Designing a minibinder against ribonuclease T1

The target, ribonuclease T1: MRISPLISRIGGSAALIAALFVGGATAPAHADVGSICHTDLPSQAHDTLDLIEAGGPFPYPQDGSTFHNREGLLPPQDTGYYKEYTVETPGSPDRGARRIVTGDSHQEDYYTADHYASFDLVDYGC

The starting binder, 74 residues long: SPPLPKTFEEMREFAREQSEEVRNNPDKVEYYKEYMNEEKHRALHQEKDPENRLEIEKIYDEFWDVAEEVKKAQ

Backbone model:
Amino acid sequence: MRISPLISRIGGSAALIAALFVGGATAPAHADVGSICHTDLPSQAHDTLDLIEAGGPFPYPQDGSTFHNREGLLPPQDTGYYKEYTVETPGSPDRGARRIVTGDSHQEDYYTADHYASFDLVDYGC
Amino acid sequence: SPPLPKTFEEMREFAREQSEEVRNNPDKVEYYKEYMNEEKHRALHQEKDPENRLEIEKIYDEFWDVAEEVKKAQ
């Protein structure tokens, strides 16, 4: 007869671990990203977004370069998913610290005013 | 990968060396642009001071200006 509870010891542990990982797949992504209403963006950020929609031409040769997300502040994605674009800083003698970083999804645009040290997701529903 | 430059003067020297490399290899200009953009972001990753981050960007922008001149000459 039978019954050692042999399967429950092994299967239970493995199933619990797998279930925990599956349940954790909805971990809060991007808790480090803030939000900014599109109407609160500076006008120069709107100028950049208009150029991105038009496909250029862009004022700086750096515009449209791959953003690699090395600090991991944005959602993790494959190389090439994010592109970076200059936002003009009025009166600045250089390209300044303002950028738009685009993702590959519809209306996925991030704004930084501090040279990639923090990002706000642009909210188009406000 | 080569080690990151440790000072702004070393970064300027590195950018000048890569500018000479792209002048000597104009058919590889897009490779050098991608390489130098990646190196810039590696340097930015290690630097937290806002003014130093802007200085890093300016140093690498000098390379970018050379790369654009090389591209236009093709």

The binder's second and third helices lie against a site made mostly of loops. Helix 2 meets the target stretch from T66 to E71, along with target E84 and Y116. Helix 3 faces target P61, Q62, H115 and the region around R95 and R99.

All structures and binding effects here come from prediction, not measurement. Each candidate is made from and compared with the parent sequence, meaning the best design so far. Residues belong to the binder unless marked as the target's.

1. H41L with D61E makes the modelled interaction much weaker, leaving no reliable placement. Leucine cannot replace H41's hydrogen bond to target E84, and the longer glutamate may fit poorly where D61 meets target Q62 and R95. Either could be responsible.

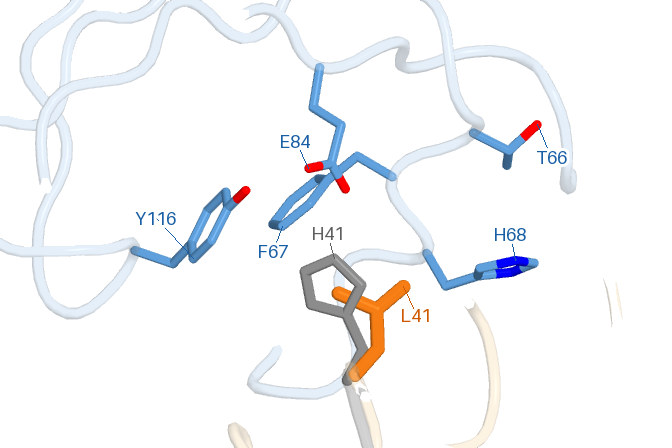
H41L on the parent's pose near target F67, E84 and Y116, with the old side chain gray, the new one orange and target residues blue. These views use one predicted model apiece and draw its polar contacts as dashes; some don't hold up in repeat predictions, and the text doesn't count them.

2. K28N is predicted to destabilize the complex severely, and the binder's position becomes uncertain. This loop lysine has no lasting contact with the target, so the contacts do not explain the result.

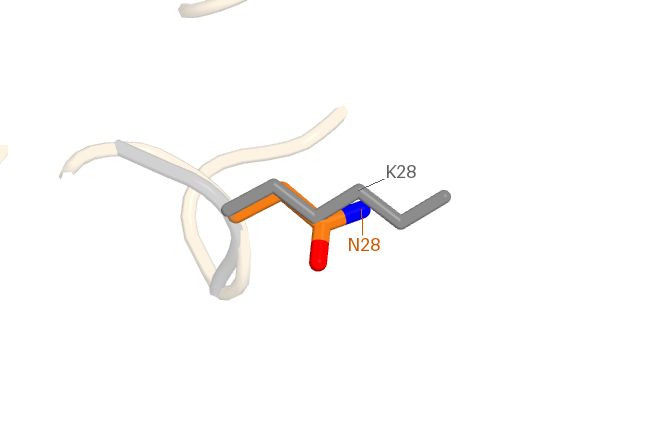
K28N on the parent's pose, with no target residue nearby.

3. With D61N and E68P, the modelled interaction gets far weaker and no dependable arrangement emerges. Asparagine lacks the charge for D61's salt bridge to target R95, while proline may distort helix 3 where E68 rests against target P61.

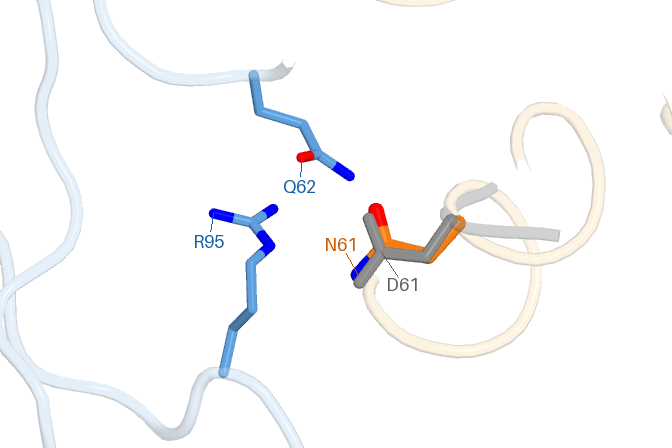
D61N on the parent's pose beside target Q62 and R95.

4. E57Y, K58R and E68I are predicted to destabilize the complex greatly, leaving its geometry unresolved. The leading suspect is the loss of E57, which forms salt bridges with target R95 and R99 and a hydrogen bond to target H115. Tyrosine is bulky and uncharged.

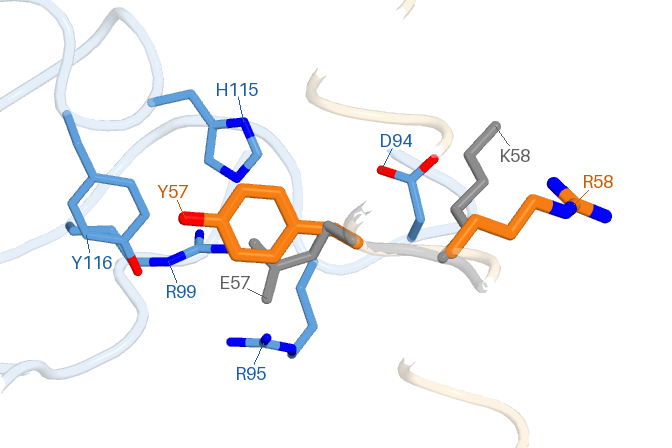
E57Y and K58R on the parent's pose near target D94, R95, R99 and H115.

5. Y31A makes the modelled interaction much stronger and gives a new parent sequence. Neither side chain at this helix 2 position steadily touches the target, so any benefit is presumably indirect.

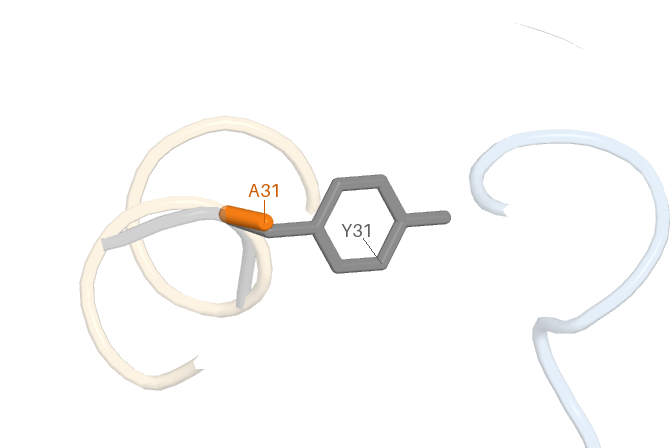
Y31A, with no target residue nearby.

6. Combining E17Y, Q18D and R42W is predicted to destabilize the complex sharply, with no convincing fit. The first two lie in helix 1 and lack steady target contacts. R42 starts out against target R70, where tryptophan may be too bulky.

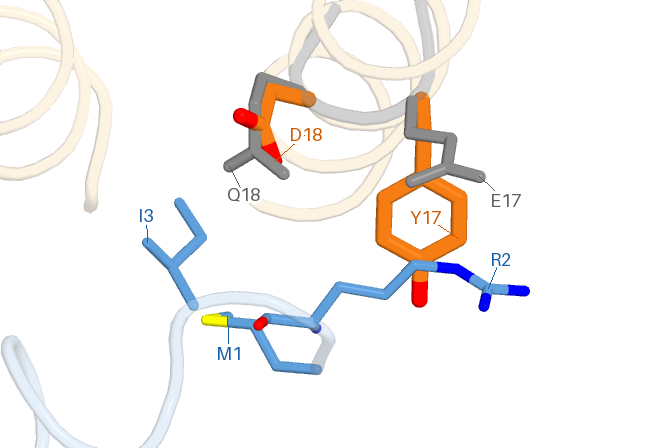
E17Y and Q18D on the parent's pose, with target M1, R2 and I3.

7. With L44I and E68D, the modelled interaction gets stronger, and both are kept. Position 44 switches its packing from target Y116 to H115, while position 68 stays against target P61. Elsewhere, H45 gains contact with target R70, and L54 trades target G96 for H115. Snugger packing around that histidine may help, though neither mutation is tested alone.

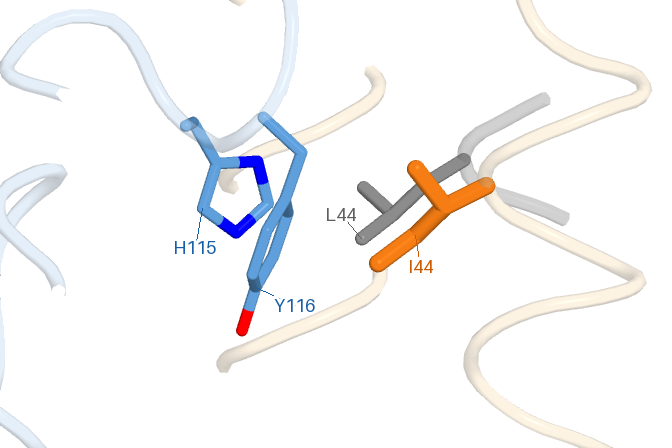
L44I beside target H115 and Y116.

8. D61L plus D68E leaves the modelled interaction far weaker and the placement unreliable. D68E merely restores the starting residue, so suspicion falls on leucine, which can neither hydrogen-bond to target Q62 nor pair with target R95.

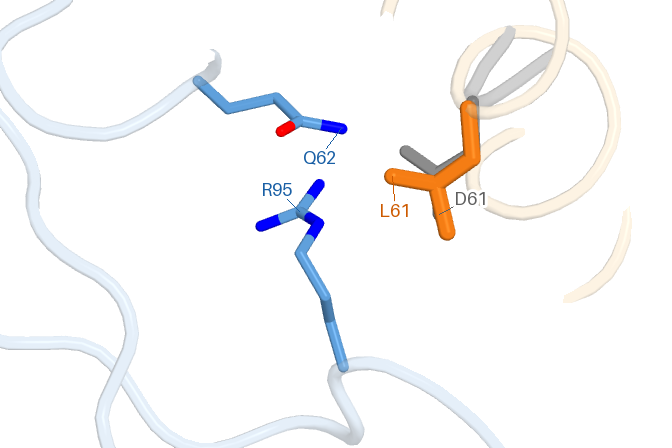
D61L on the parent's pose beside target Q62 and R95.

9. L54H is predicted to destabilize the complex greatly. Leucine sits against target A97 and H115, whereas histidine touches target G96 and H115 and hydrogen-bonds to target D94. The binder shifts, and H45 loses its hydrogen bond to target E71. The new bond apparently does not repay the disruption.

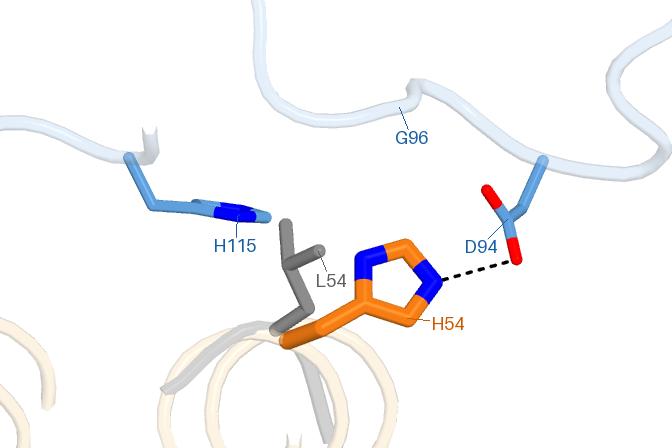
L54H with target D94, G96 and H115.

10. E57A, K58R and D68G make the modelled interaction much weaker, with no trustworthy binding mode. Alanine cannot pair with target R95 and R99, and glycine may loosen the helix beside target P61. Arginine at least keeps the charge that K58 offers target D94.

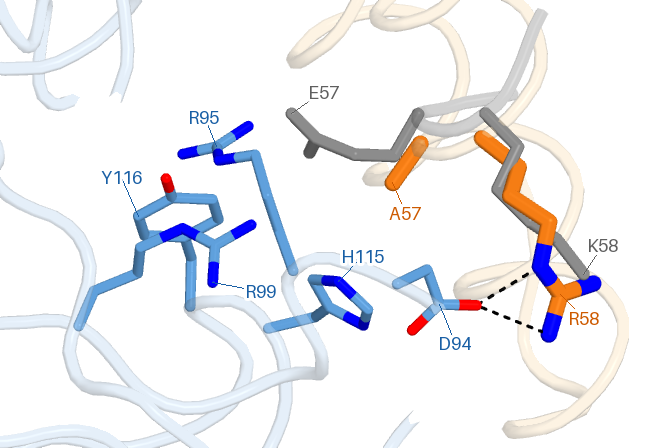
E57A and K58R near target D94, R95, R99 and H115.

11. Together, E38M, I44V and R53S are predicted to destabilize the complex severely, and the binder cannot be placed reliably. The candidate removes the charges linking E38 to target R70 and R53 to target E71, and trims the side chain against target H115. Any of these could contribute.

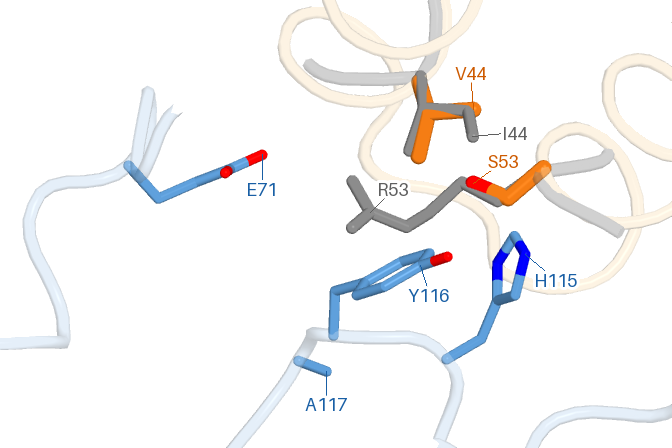
R53S and I44V on the parent's pose near target E71, H115 and Y116.

12. With K33R, H41Q and E57R, the modelled interaction gets far weaker and its geometry is unclear. Putting a positive charge where E57 pairs with target R95 and R99 is a plausible cause, although the mutations cannot be judged separately.

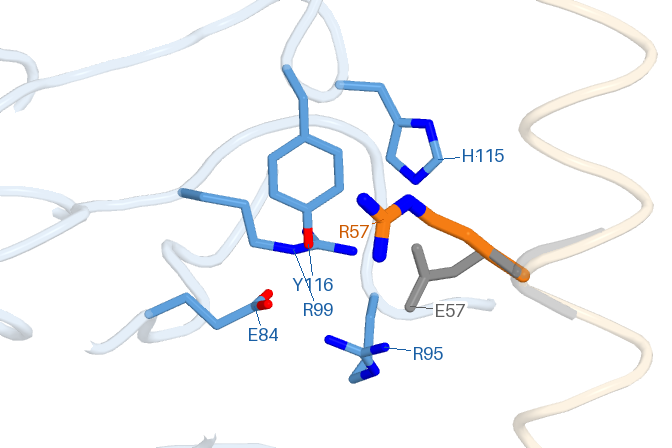
E57R on the parent's pose near target R95, R99 and H115.

13. L54K alone is predicted to destabilize the complex heavily, leaving no credible arrangement. A charged lysine seems a poor substitute for leucine's nonpolar packing against target A97 and H115.

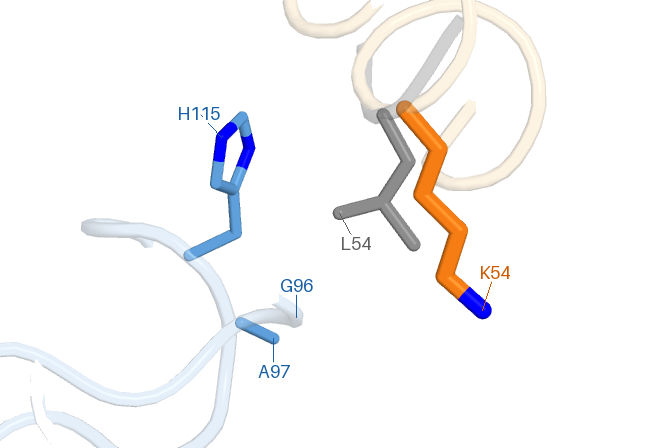
L54K on the parent's pose beside target G96, A97 and H115.

14. N37D, E57L and K58G yield a much weaker modelled interaction and an uncertain placement. The charges pairing helix 3 with target D94 and R99 disappear, as does E57's link to target R95. N37D may also disturb a hydrogen bond to the backbone of target T66.

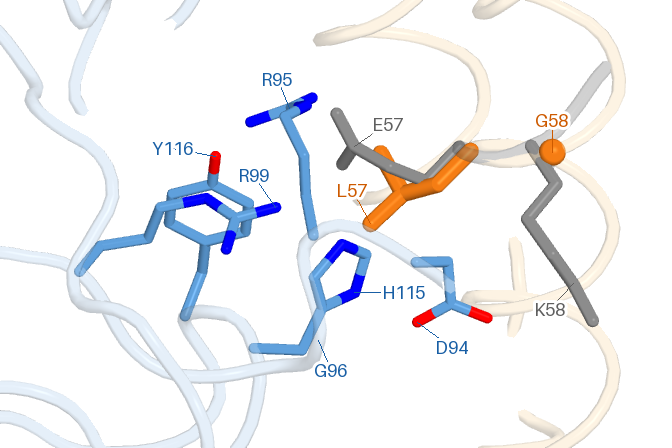
E57L and K58G on the parent's pose near target D94, R95 and R99.

15. K28N, K33M and E57D are predicted to stabilize the complex, and all enter the parent sequence. The shorter D57 preserves the salt bridges to target R95 and R99 and the hydrogen bond to target H115. M33, like the lysine before it, only grazes target P61. These unchanged contacts explain neither the gain nor why K28N, damaging alone earlier, is tolerated here.

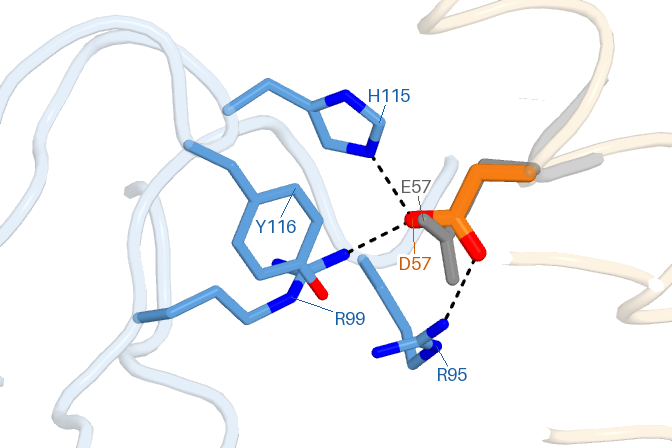
E57D with target R95, R99, H115 and Y116.

16. With A15V, H45R and L54E, the modelled interaction gets weaker. R45 still lies against target R70 and E71 but loses histidine's hydrogen bond, and E54 brings a negative charge near target D94, probably causing repulsion. R53 also loses its salt bridge to target E71. New contacts elsewhere apparently fail to compensate, and position 15 stays off the interface.

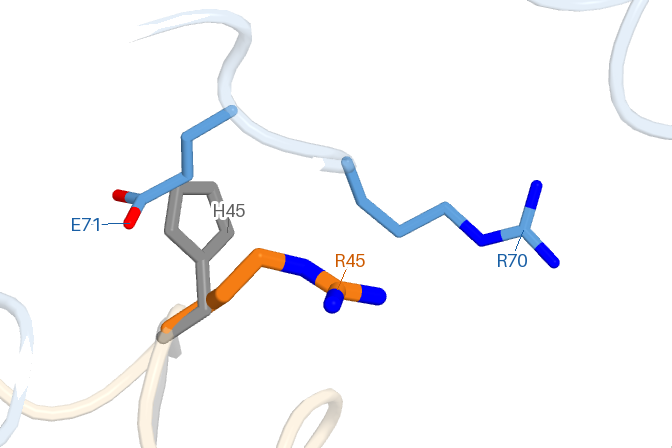
H45R beside target R70 and E71.

17. E20R, R23K and H45A leave the modelled interaction essentially unchanged, so the parent sequence stays. The first two make no steady target contact. A45 touches target R70 but gives up target E71. Either that contact is dispensable, or new ones from R42, I44 and R53 offset its loss.

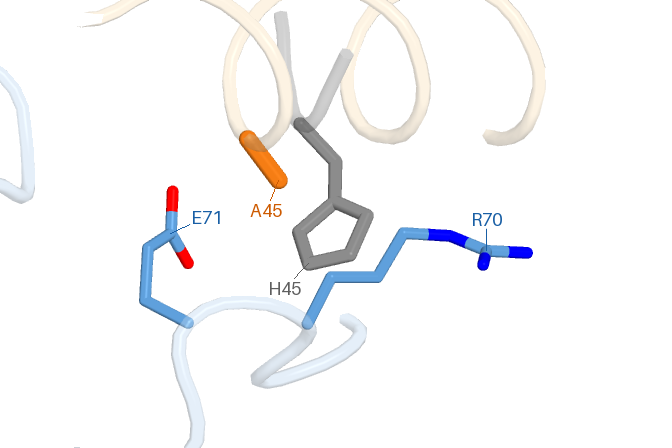
H45A beside target R70 and E71.

18. H41Q, W64F and D65N are predicted to stabilize the complex and are kept. Q41 retains the hydrogen bond to target E84 and the packing against target F67, trades target Y116 for H68, and adds hydrogen bonds to the backbone of target T66 and H68. F64 keeps target Q62 but leaves target P61, which M33 now rests against and N65 brushes. Glutamine's amide, both donor and acceptor, may drive the gain, but its effect is not isolated.

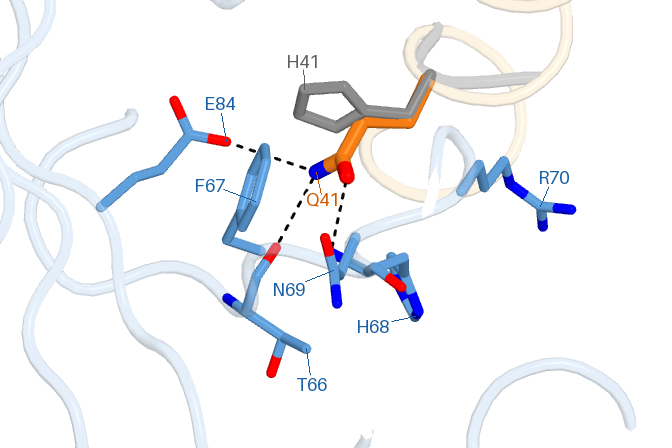
H41Q among target T66, F67, H68 and E84.

Candidate 18 is the best design overall, with a confidently modelled interface and a predicted interaction far stronger than at the start. It carries K28N, Y31A, K33M, H41Q, L44I, E57D, W64F, D65N and E68D.

Its sequence: SPPLPKTFEEMREFAREQSEEVRNNPDNVEAYMEYMNEEKQRAIHQEKDPENRLEIDKIYDEFFNVADEVKKAQ

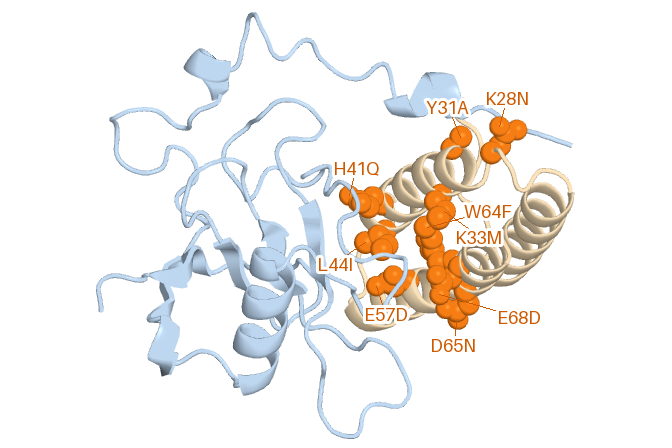
The final complex, with the target pale blue, the binder pale orange and the mutated side chains as orange spheres.

So what does this target want? The predictions favor acidic side chains on helix 3: aspartate or glutamate at 57, facing target R95, R99 and H115, and aspartate at 61, facing target Q62 and R95. Every candidate that removes either charge fares far worse, though always with other mutations present. Beside these acids, they favor leucine at 54 against target A97 and H115.

On helix 2, the predictions favor a hydrogen-bonding side chain at 41, glutamine or histidine, to meet target E84. The best design also keeps N37 against the target backbone and pairs E38, R53 and K58 with target R70, E71 and D94, respectively. Position 45 appears more forgiving, while alanine at 31 shows that a residue without steady target contact can matter greatly.

The changes to avoid, by these predictions, are neutralizing or reversing the acids at 57 and 61, placing polar or charged residues at 54, and probably introducing proline or glycine into helix 3.